Designing a helical minibinder for a BON domain-containing protein

How can a small protein grip a surface where oily and charged groups sit side by side? This site on a BON domain-containing protein centers on a helix that displays two tryptophans among basic and acidic residues. Covering nonpolar surface is generally favorable, but taking water away from a charge is costly unless a partner replaces it.

The target sequence is MFPLTPWAYPAERYYYGWWGQPVTIEPTDGEIKSRIVDQLRGNPHTKDSDIKVDVKQHVVILGGEVPSWVAKRAAGDDAWDTEGVVDVSNQLQIRQDA

The starting design, an 88-residue minibinder, is SDDDRRQFLAMVAASMSRLLARFDRLAAVVRRSAEVARLLAEFRRRARPFRRILGRSRRQGASEAELQGVNDRMDSLNALNKRIRRLQ

Backbone model:
């Protein structure tokens, strides 16, 4: 009946990481960036655009050019939907190539 | 193109509707701090005129400046959503 994970490890001094105080599981800025880049590569609206993603203190900055308002909104939504994101500065410019 | 602009506005309208529905359910069920109540009220204050702007833009079309304003207002609501979710 024992969970395999929490108590299979610890020396007593590590108990406080699991038992004595809440463990905060926040993604790092690098993890947030990687997740957003992966989402943009898989999104039909954005996969063909060279979108630059920067993340600082969980604020996402999207730069570069996209061909449409739909692409700009889709990129923003992918960023907003990523866990850990606090704010998004969507600086994508719409290049009117049509 | 007109199709791009129409689809963009539809995406924004759908996103706003999802947030409104989530917060209506939250307001009905969850006992919460005064801060959550204040943020929900602020969300409703911003959403009301935004719904009117969206409706007008979808019926009558929108300039580039108006589309940028719609995009910024949606992100303002997205930011409030993130703040409320962190207090859950």
């Amino acid at each position: 009946m024992f969970p395999l994970t929490p108590w299979a490890y610890p020396a007593e001094r590590y108990y406080y990481g699991w038992w004595g105080q809440p463990v905060t599981i926040e993604p790092t800025d690098g993890e947030i960036k990687s997740r957003i880049v992966d989402q943009l590569r898989g999104n039909p609206h954005t996969k063909d655009s060279d979108i630059k993603v920067d993340v600082k203190q969980h604020v996402v900055i999207l730069g570069g050019e996209v061909p449409s308002w739909v692409a700009k909104r889709a990129a923003g939504d992918d960023a907003w939907d990523t866990e850990g994101v606090v704010d998004v500065s969507n600086q994508l410019q719409i290049r009117q190539d049509a | 193109s007109d199709d791009d602009r129409r689809q963009f506005l539809a995406m924004v309208a759908a996103s706003m509707s999802r947030l409104l529905a989530r917060f209506d359910r939250l307001a009905a069920v969850v006992r919460r701090s005064a801060e959550v109540a204040r943020l929900l009220a602020e969300f409703r204050r911003r959403a009301r005129p935004f719904r009117r702007i969206l409706g007008r833009s979808r019926r009558q079309g929108a300039s580039e400046a108006e589309l940028q304003g719609v995009n910024d207002r949606m992100d303002s609501l997205n930011a409030l959503n993130k703040r409320i979710r962190r207090l859950q």

All structures and outcomes here are computed predictions, not laboratory measurements. The binder meets the target with its first and third helices. Each candidate adds mutations to the current lead, the best binder so far, beginning with the starting design.

What happens with F8Q, which replaces a first-helix phenylalanine lying against the target's W69 and R73? The modelled interaction gets much weaker. The binder shifts, Q8 rests on target V70, and binder D4 loses its hold on target S68 and W69. New contacts from binder V12 to target W69, and from binder S15 to target R73 and D77, do not compensate. A polar amide probably suits this patch poorly.

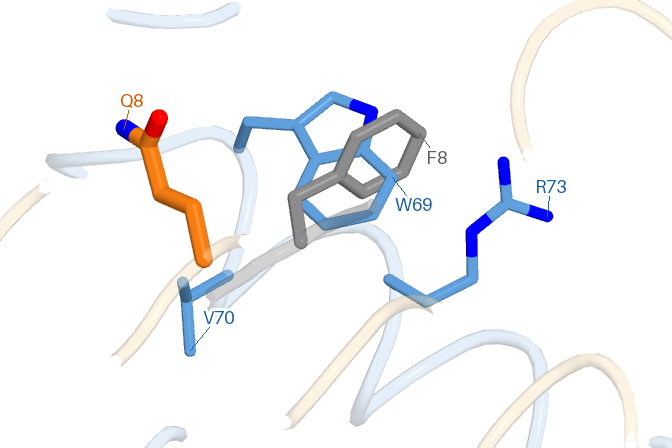
F8Q, with the old side chain in gray, the new one in orange, and target W69, V70 and R73 in blue. The close-ups each come from a single predicted structure, whose polar contacts are dashed; the discussion ignores those that don't recur across predictions.

How does F8V fare at the same position, between target W69 and R73? It ranks about level with the current lead, so F8 stays. Valine touches both residues, while binder R86 reaches target V86 and binder E64 loses its hydrogen bond to target Q96. Taken with the glutamine result, this suggests that nonpolar character matters more here than an aromatic ring.

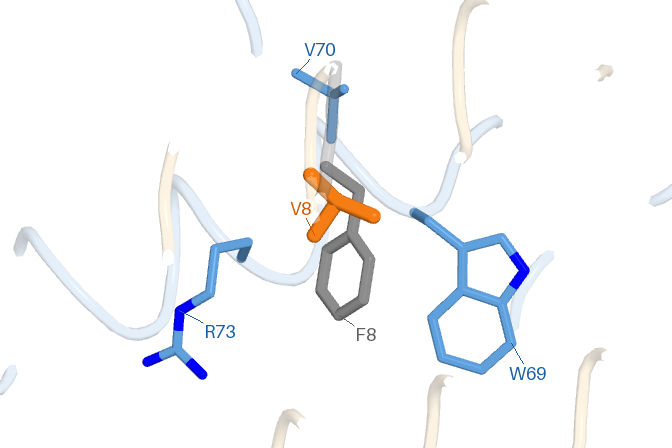
F8V beside target W69, V70 and R73.

Binder Q7, also in the first helix, leans on target V70. What does Q7R do? Predicted binding hardly changes, and the mutation is not kept. Arginine only grazes that valine, and the bond from binder E64 to target Q96 disappears again. Neither contact seems to contribute much.

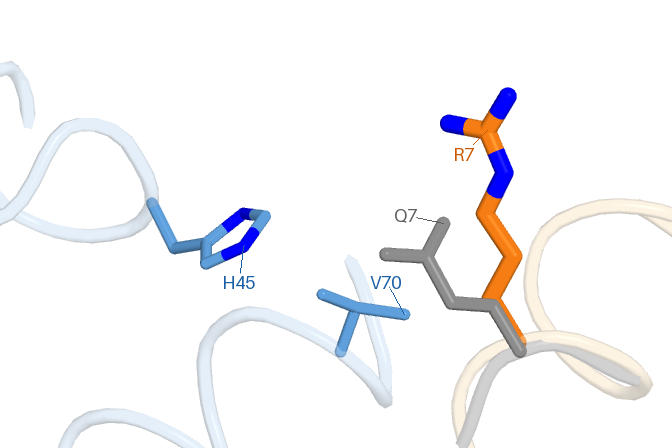
Q7R with target H45 and V70.

What follows from L87Q, at a third-helix leucine with no lasting target contact? The ranking is essentially unchanged, and the current lead stands. Glutamine does not engage the target either, which probably explains why the added polarity is tolerated.

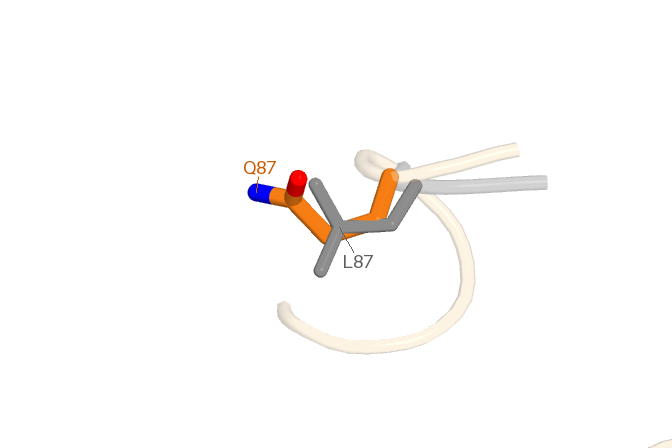
L87Q, with no target residue near enough to draw.

Binder K82, in the third helix, hydrogen-bonds to the backbone of target W80 and T82 and lies against W80 and V85. How does K82Y compare? It is a poorer predicted binder. Tyrosine touches target V85 and V86 but makes neither backbone bond. Binder A79 also leaves target W80, and binder E64 leaves target Q96. Lysine's flexible chain and ammonium tip seem better suited to reaching backbone carbonyls.

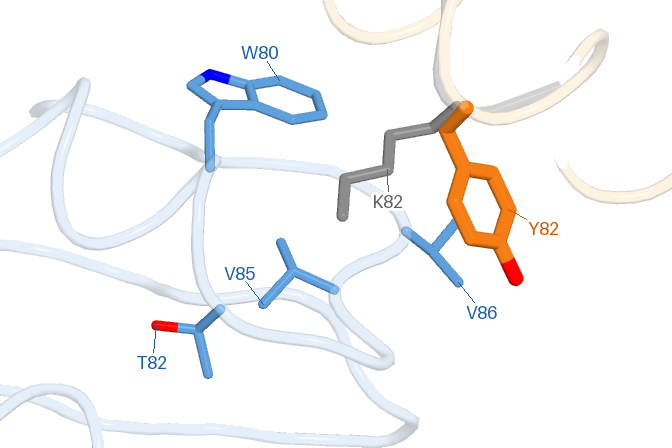
K82Y among target W80, T82, V85 and V86.

What if D4L and N78H come together? In the first helix, D4 contacts target S68 and W69 and hydrogen-bonds to the backbone of W69 and V70; in the third, N78 rests on target W80. The pair ranks lower and is dropped. Leucine merely brushes target S68 and V70, while histidine keeps the W80 contact and bonds to target D77. Elsewhere, binder S15 and N71 gain contacts, but hydrogen bonds to target K72 and Q96 vanish. Losing aspartate's polar group may hurt, though neither mutation is tested alone.

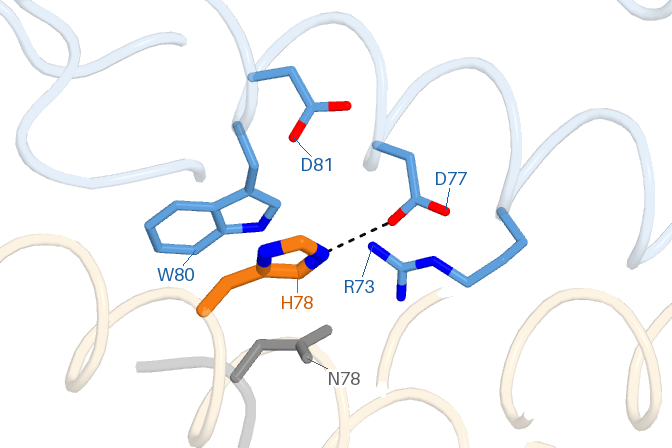
N78H with target R73, D77, W80 and D81.

Binder E64, in the third helix, hydrogen-bonds to target Q96. What comes of shortening it with E64D? The modelled interaction gets stronger, and this candidate becomes the current lead. Aspartate gives up that bond and settles against target W69. The shorter side chain may fit better beside the tryptophan, and earlier candidates already suggest that the lost bond is dispensable.

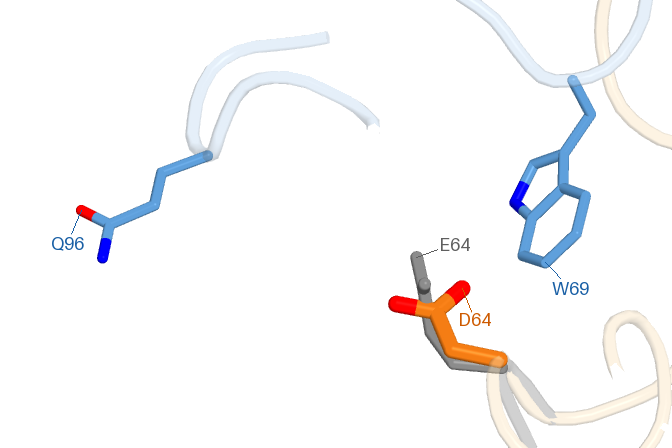
E64D with target W69 and Q96.

How do D75F and R86V affect the new lead? Both lie in the third helix, where D75 forms a salt bridge with target R73 and both touches and hydrogen-bonds to target W80, while R86 skims target V86. The candidate ranks far lower, and no reliable bound arrangement emerges. Depriving the target's arginine of its counter-charge is the likelier cause, although the two effects cannot be separated.

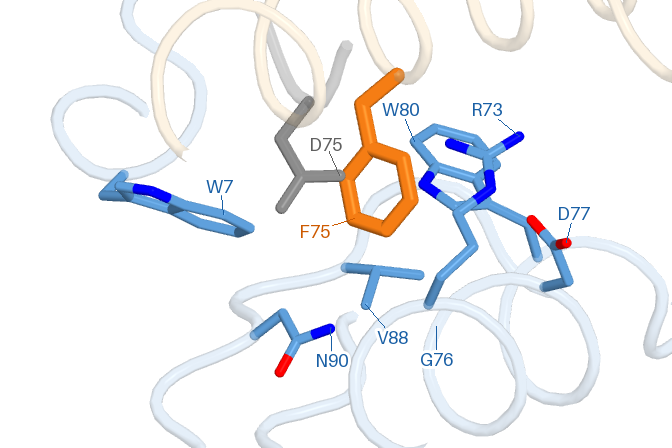
D75F amid target residues including R73, D77 and W80.

What about S57A with M74L? Binder S57, in the second helix, has no steady partner on the target, and M74, in the third, only just reaches target R73. The pair is predicted to stabilize the complex, and both mutations join E64D in the current lead. L74 now sits against target R73, while A57 stays out of contact. Binder M11 also gains target H45, binder S15 hydrogen-bonds to target D77, and binder R22 forms a salt bridge with target D81. Leucine may support the arginine's hydrocarbon stem and alanine may steady its helix, but the credit belongs to the pair.

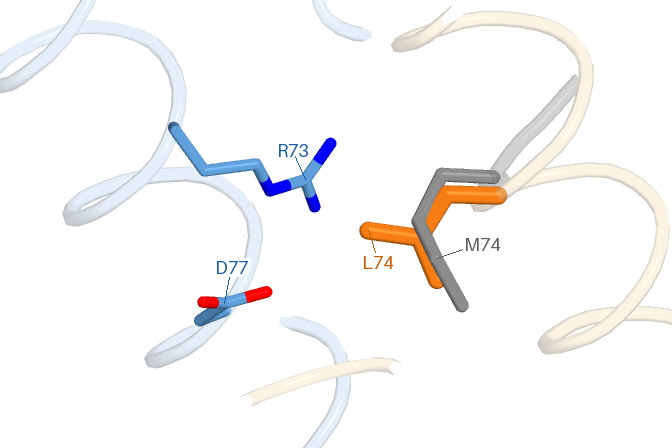
M74L beside target R73 and D77.

Does A37E, which adds a charge at a second-helix position without target contacts, alter the prediction? The modelled interaction stays much the same, so A37 remains. Glutamate finds no target partner and presumably faces water.

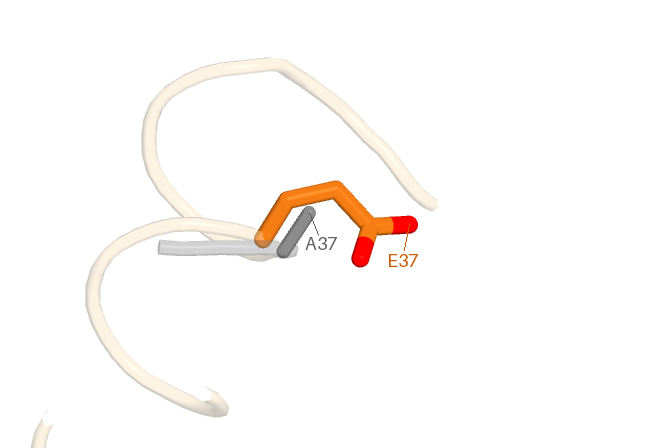
A37E, with no target residue within drawing range.

Binder L67, in the third helix, lies on target W69. Binder K82 now bonds to the backbone of target W80, T82 and V85 and touches W80, V85 and V86. What do L67Q and K82I do together? They give a much poorer predicted binder that cannot be placed with confidence. One mutation makes a nonpolar contact polar and the other removes a hydrogen-bond donor, so either or both could be responsible.

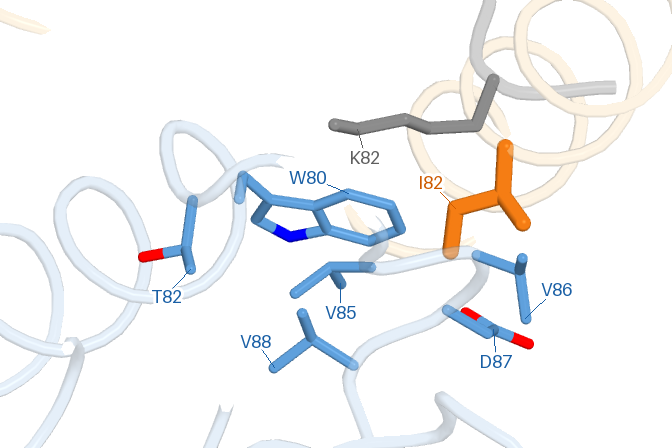
K82I laid onto the earlier design's pose, near target W80, T82, V85 and V86.

What is the effect of L67F with D75V, changing the leucine on target W69 and the aspartate that engages target R73 and W80? The modelled interaction gets far weaker, leaving no dependable pose to inspect. Valine cannot form the salt bridge, which echoes the candidate containing D75F, but a bulky phenylalanine might also crowd target W69.

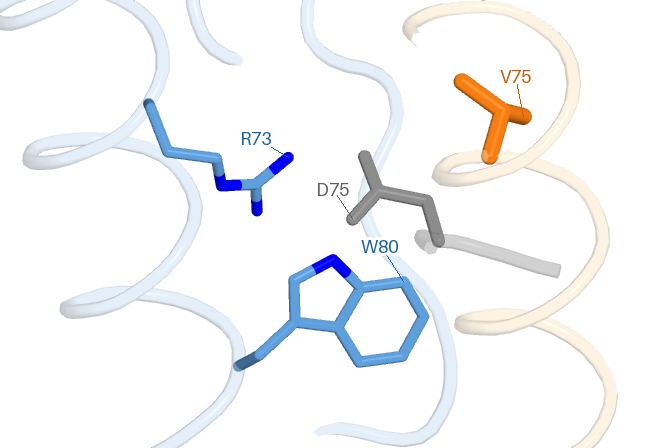
D75V with target R73 and W80.

How does L67R fare alone, given that the leucine touches target W69 and arginine can stack on aromatic rings? It is predicted to destabilize the complex severely, and the binder's placement becomes uncertain. This time the loss traces to a single position. A long, charged side chain probably cannot replace leucine's compact nonpolar contact, and the current lead keeps L67.

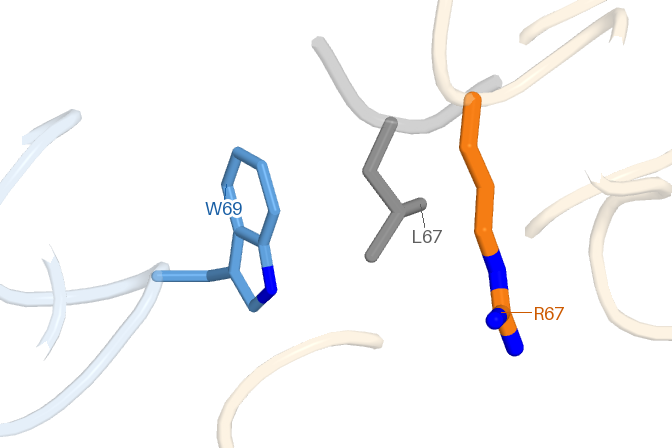
L67R laid onto the earlier design's pose, beside target W69.

Binder D4 still touches target S68 and W69 and bonds to the backbone of W69 and V70. What does lengthening it with D4E do? The candidate ranks about the same and is not adopted. Glutamate loses those bonds and makes only glancing contact with target P67, S68 and V70. The contacts do not explain this tolerance, though a negative charge near the start of the target helix may be enough.

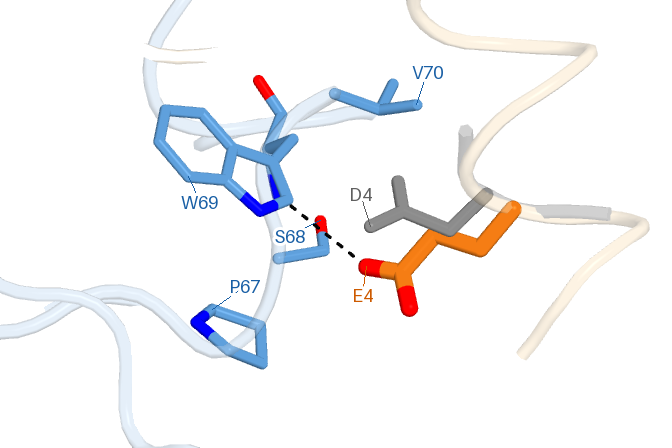
D4E with target P67, S68, W69 and V70.

What does N78F do to a binder position that rests on target W80? Predicted binding holds steady, and N78 is retained. Phenylalanine touches the same tryptophan, apparently gaining nothing from its larger surface. The amide therefore seems unnecessary, although this does not settle histidine's role in the earlier pair.

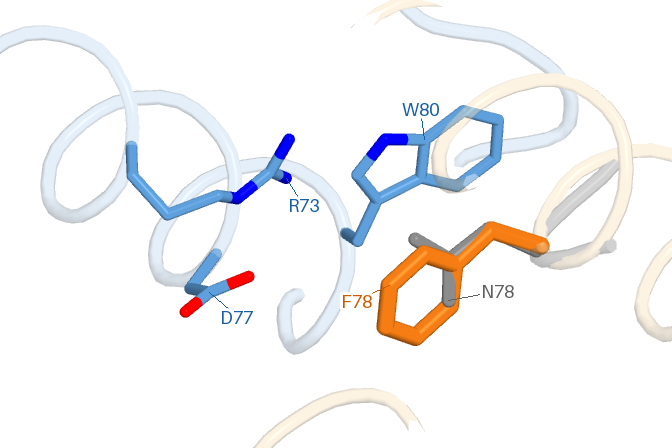
N78F near target R73, D77 and W80.

How does V29T compare, at a first-helix valine that makes no regular contact with the target? It ranks alongside the current lead and is left out. Threonine is similar in shape and also stays clear of the target, which likely accounts for the result.

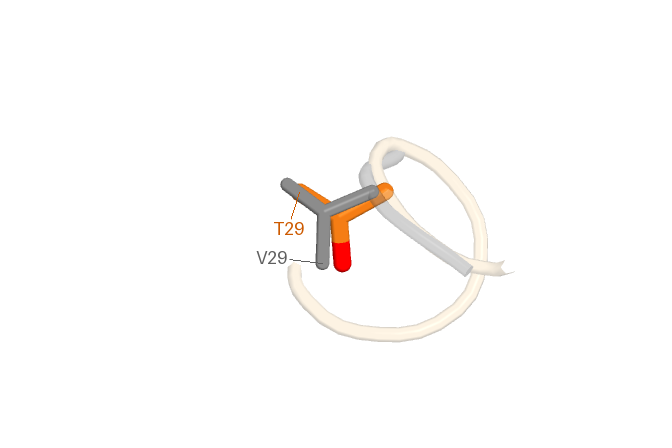
V29T, with no target residue close enough to show.

What happens when D4Y and D75L replace both the aspartate bonded to the backbone of target W69 and V70 and the one engaging target R73 and W80? The candidate ranks far lower, with no trustworthy bound structure. Every nonpolar replacement of binder D75 accompanies a large predicted loss, which points to its polar contacts. Each comes with a second mutation, however, and here tyrosine may also fit poorly.

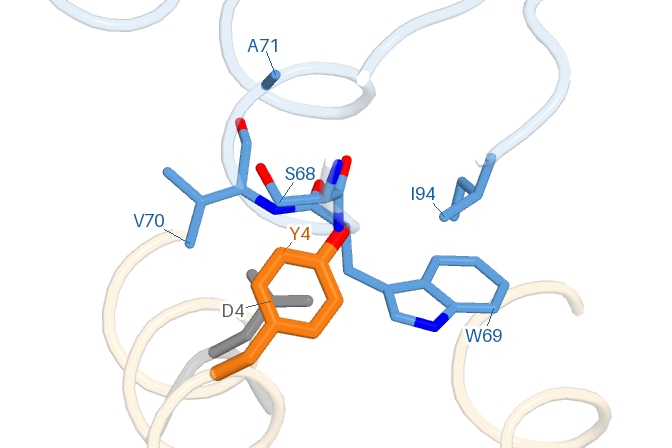
D4Y laid onto the earlier design's pose, near target S68, W69 and V70.

Binder Q7 now only brushes target V70. What comes of removing its side chain with Q7G? The modelled interaction is about as strong as before, so the current lead stays. Glycine remains in marginal contact with that valine, and binder D64 gains a hydrogen bond to target W69. As with Q7R, this side chain appears to matter little.

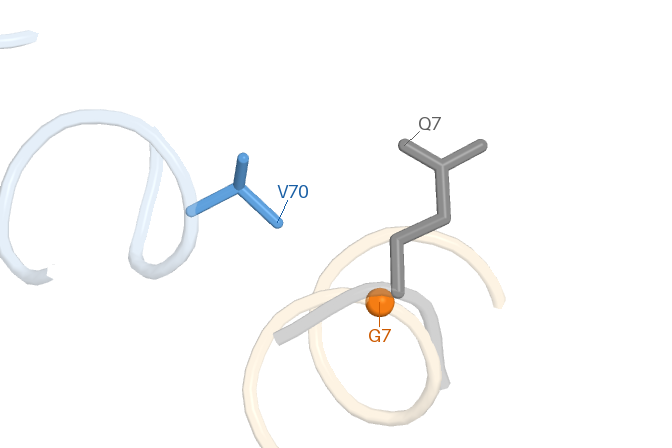
Q7G beside target V70.

The best design overall carries S57A, E64D and M74L and is a far better predicted binder than the start. Its sequence is SDDDRRQFLAMVAASMSRLLARFDRLAAVVRRSAEVARLLAEFRRRARPFRRILGRARRQGASDAELQGVNDRLDSLNALNKRIRRLQ

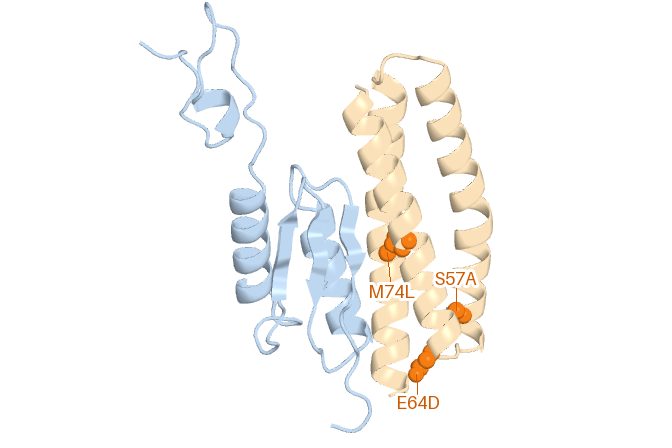
The final complex, with the target in pale blue, the binder in pale orange, and the side chains from S57A, E64D and M74L as orange spheres.

What, then, does this target want? Around its W69, V70 and R73, the predictions favor nonpolar cover from binder F8, M11, V12, L67 and L74. Valine serves at binder position 8, whereas glutamine there or arginine at 67 is strongly disfavored. Aspartate is preferred to glutamate at binder position 64, and L74 is favored in combination with A57.

The predictions also favor keeping specific polar partners: binder D75 for target R73 and W80, and binder K82 for the target backbone at W80, T82 and V85. Tyrosine at 82 is disfavored, and nonpolar residues at 75 are best avoided, though that evidence comes only from paired mutations. The confidently modelled final interface also links binder Q68 and N71 to target K72 and R73, and pairs binder R18, R22 and R85 with target D77, D81 and E83, but no candidate mutates these positions.

Either acidic residue serves at binder position 4, while the single changes at 7, 78 and positions away from the target bring no predicted gain. Overall, the predictions favor close nonpolar packing near target W69, with charged and hydrogen-bonding partners preserved around target R73 and W80.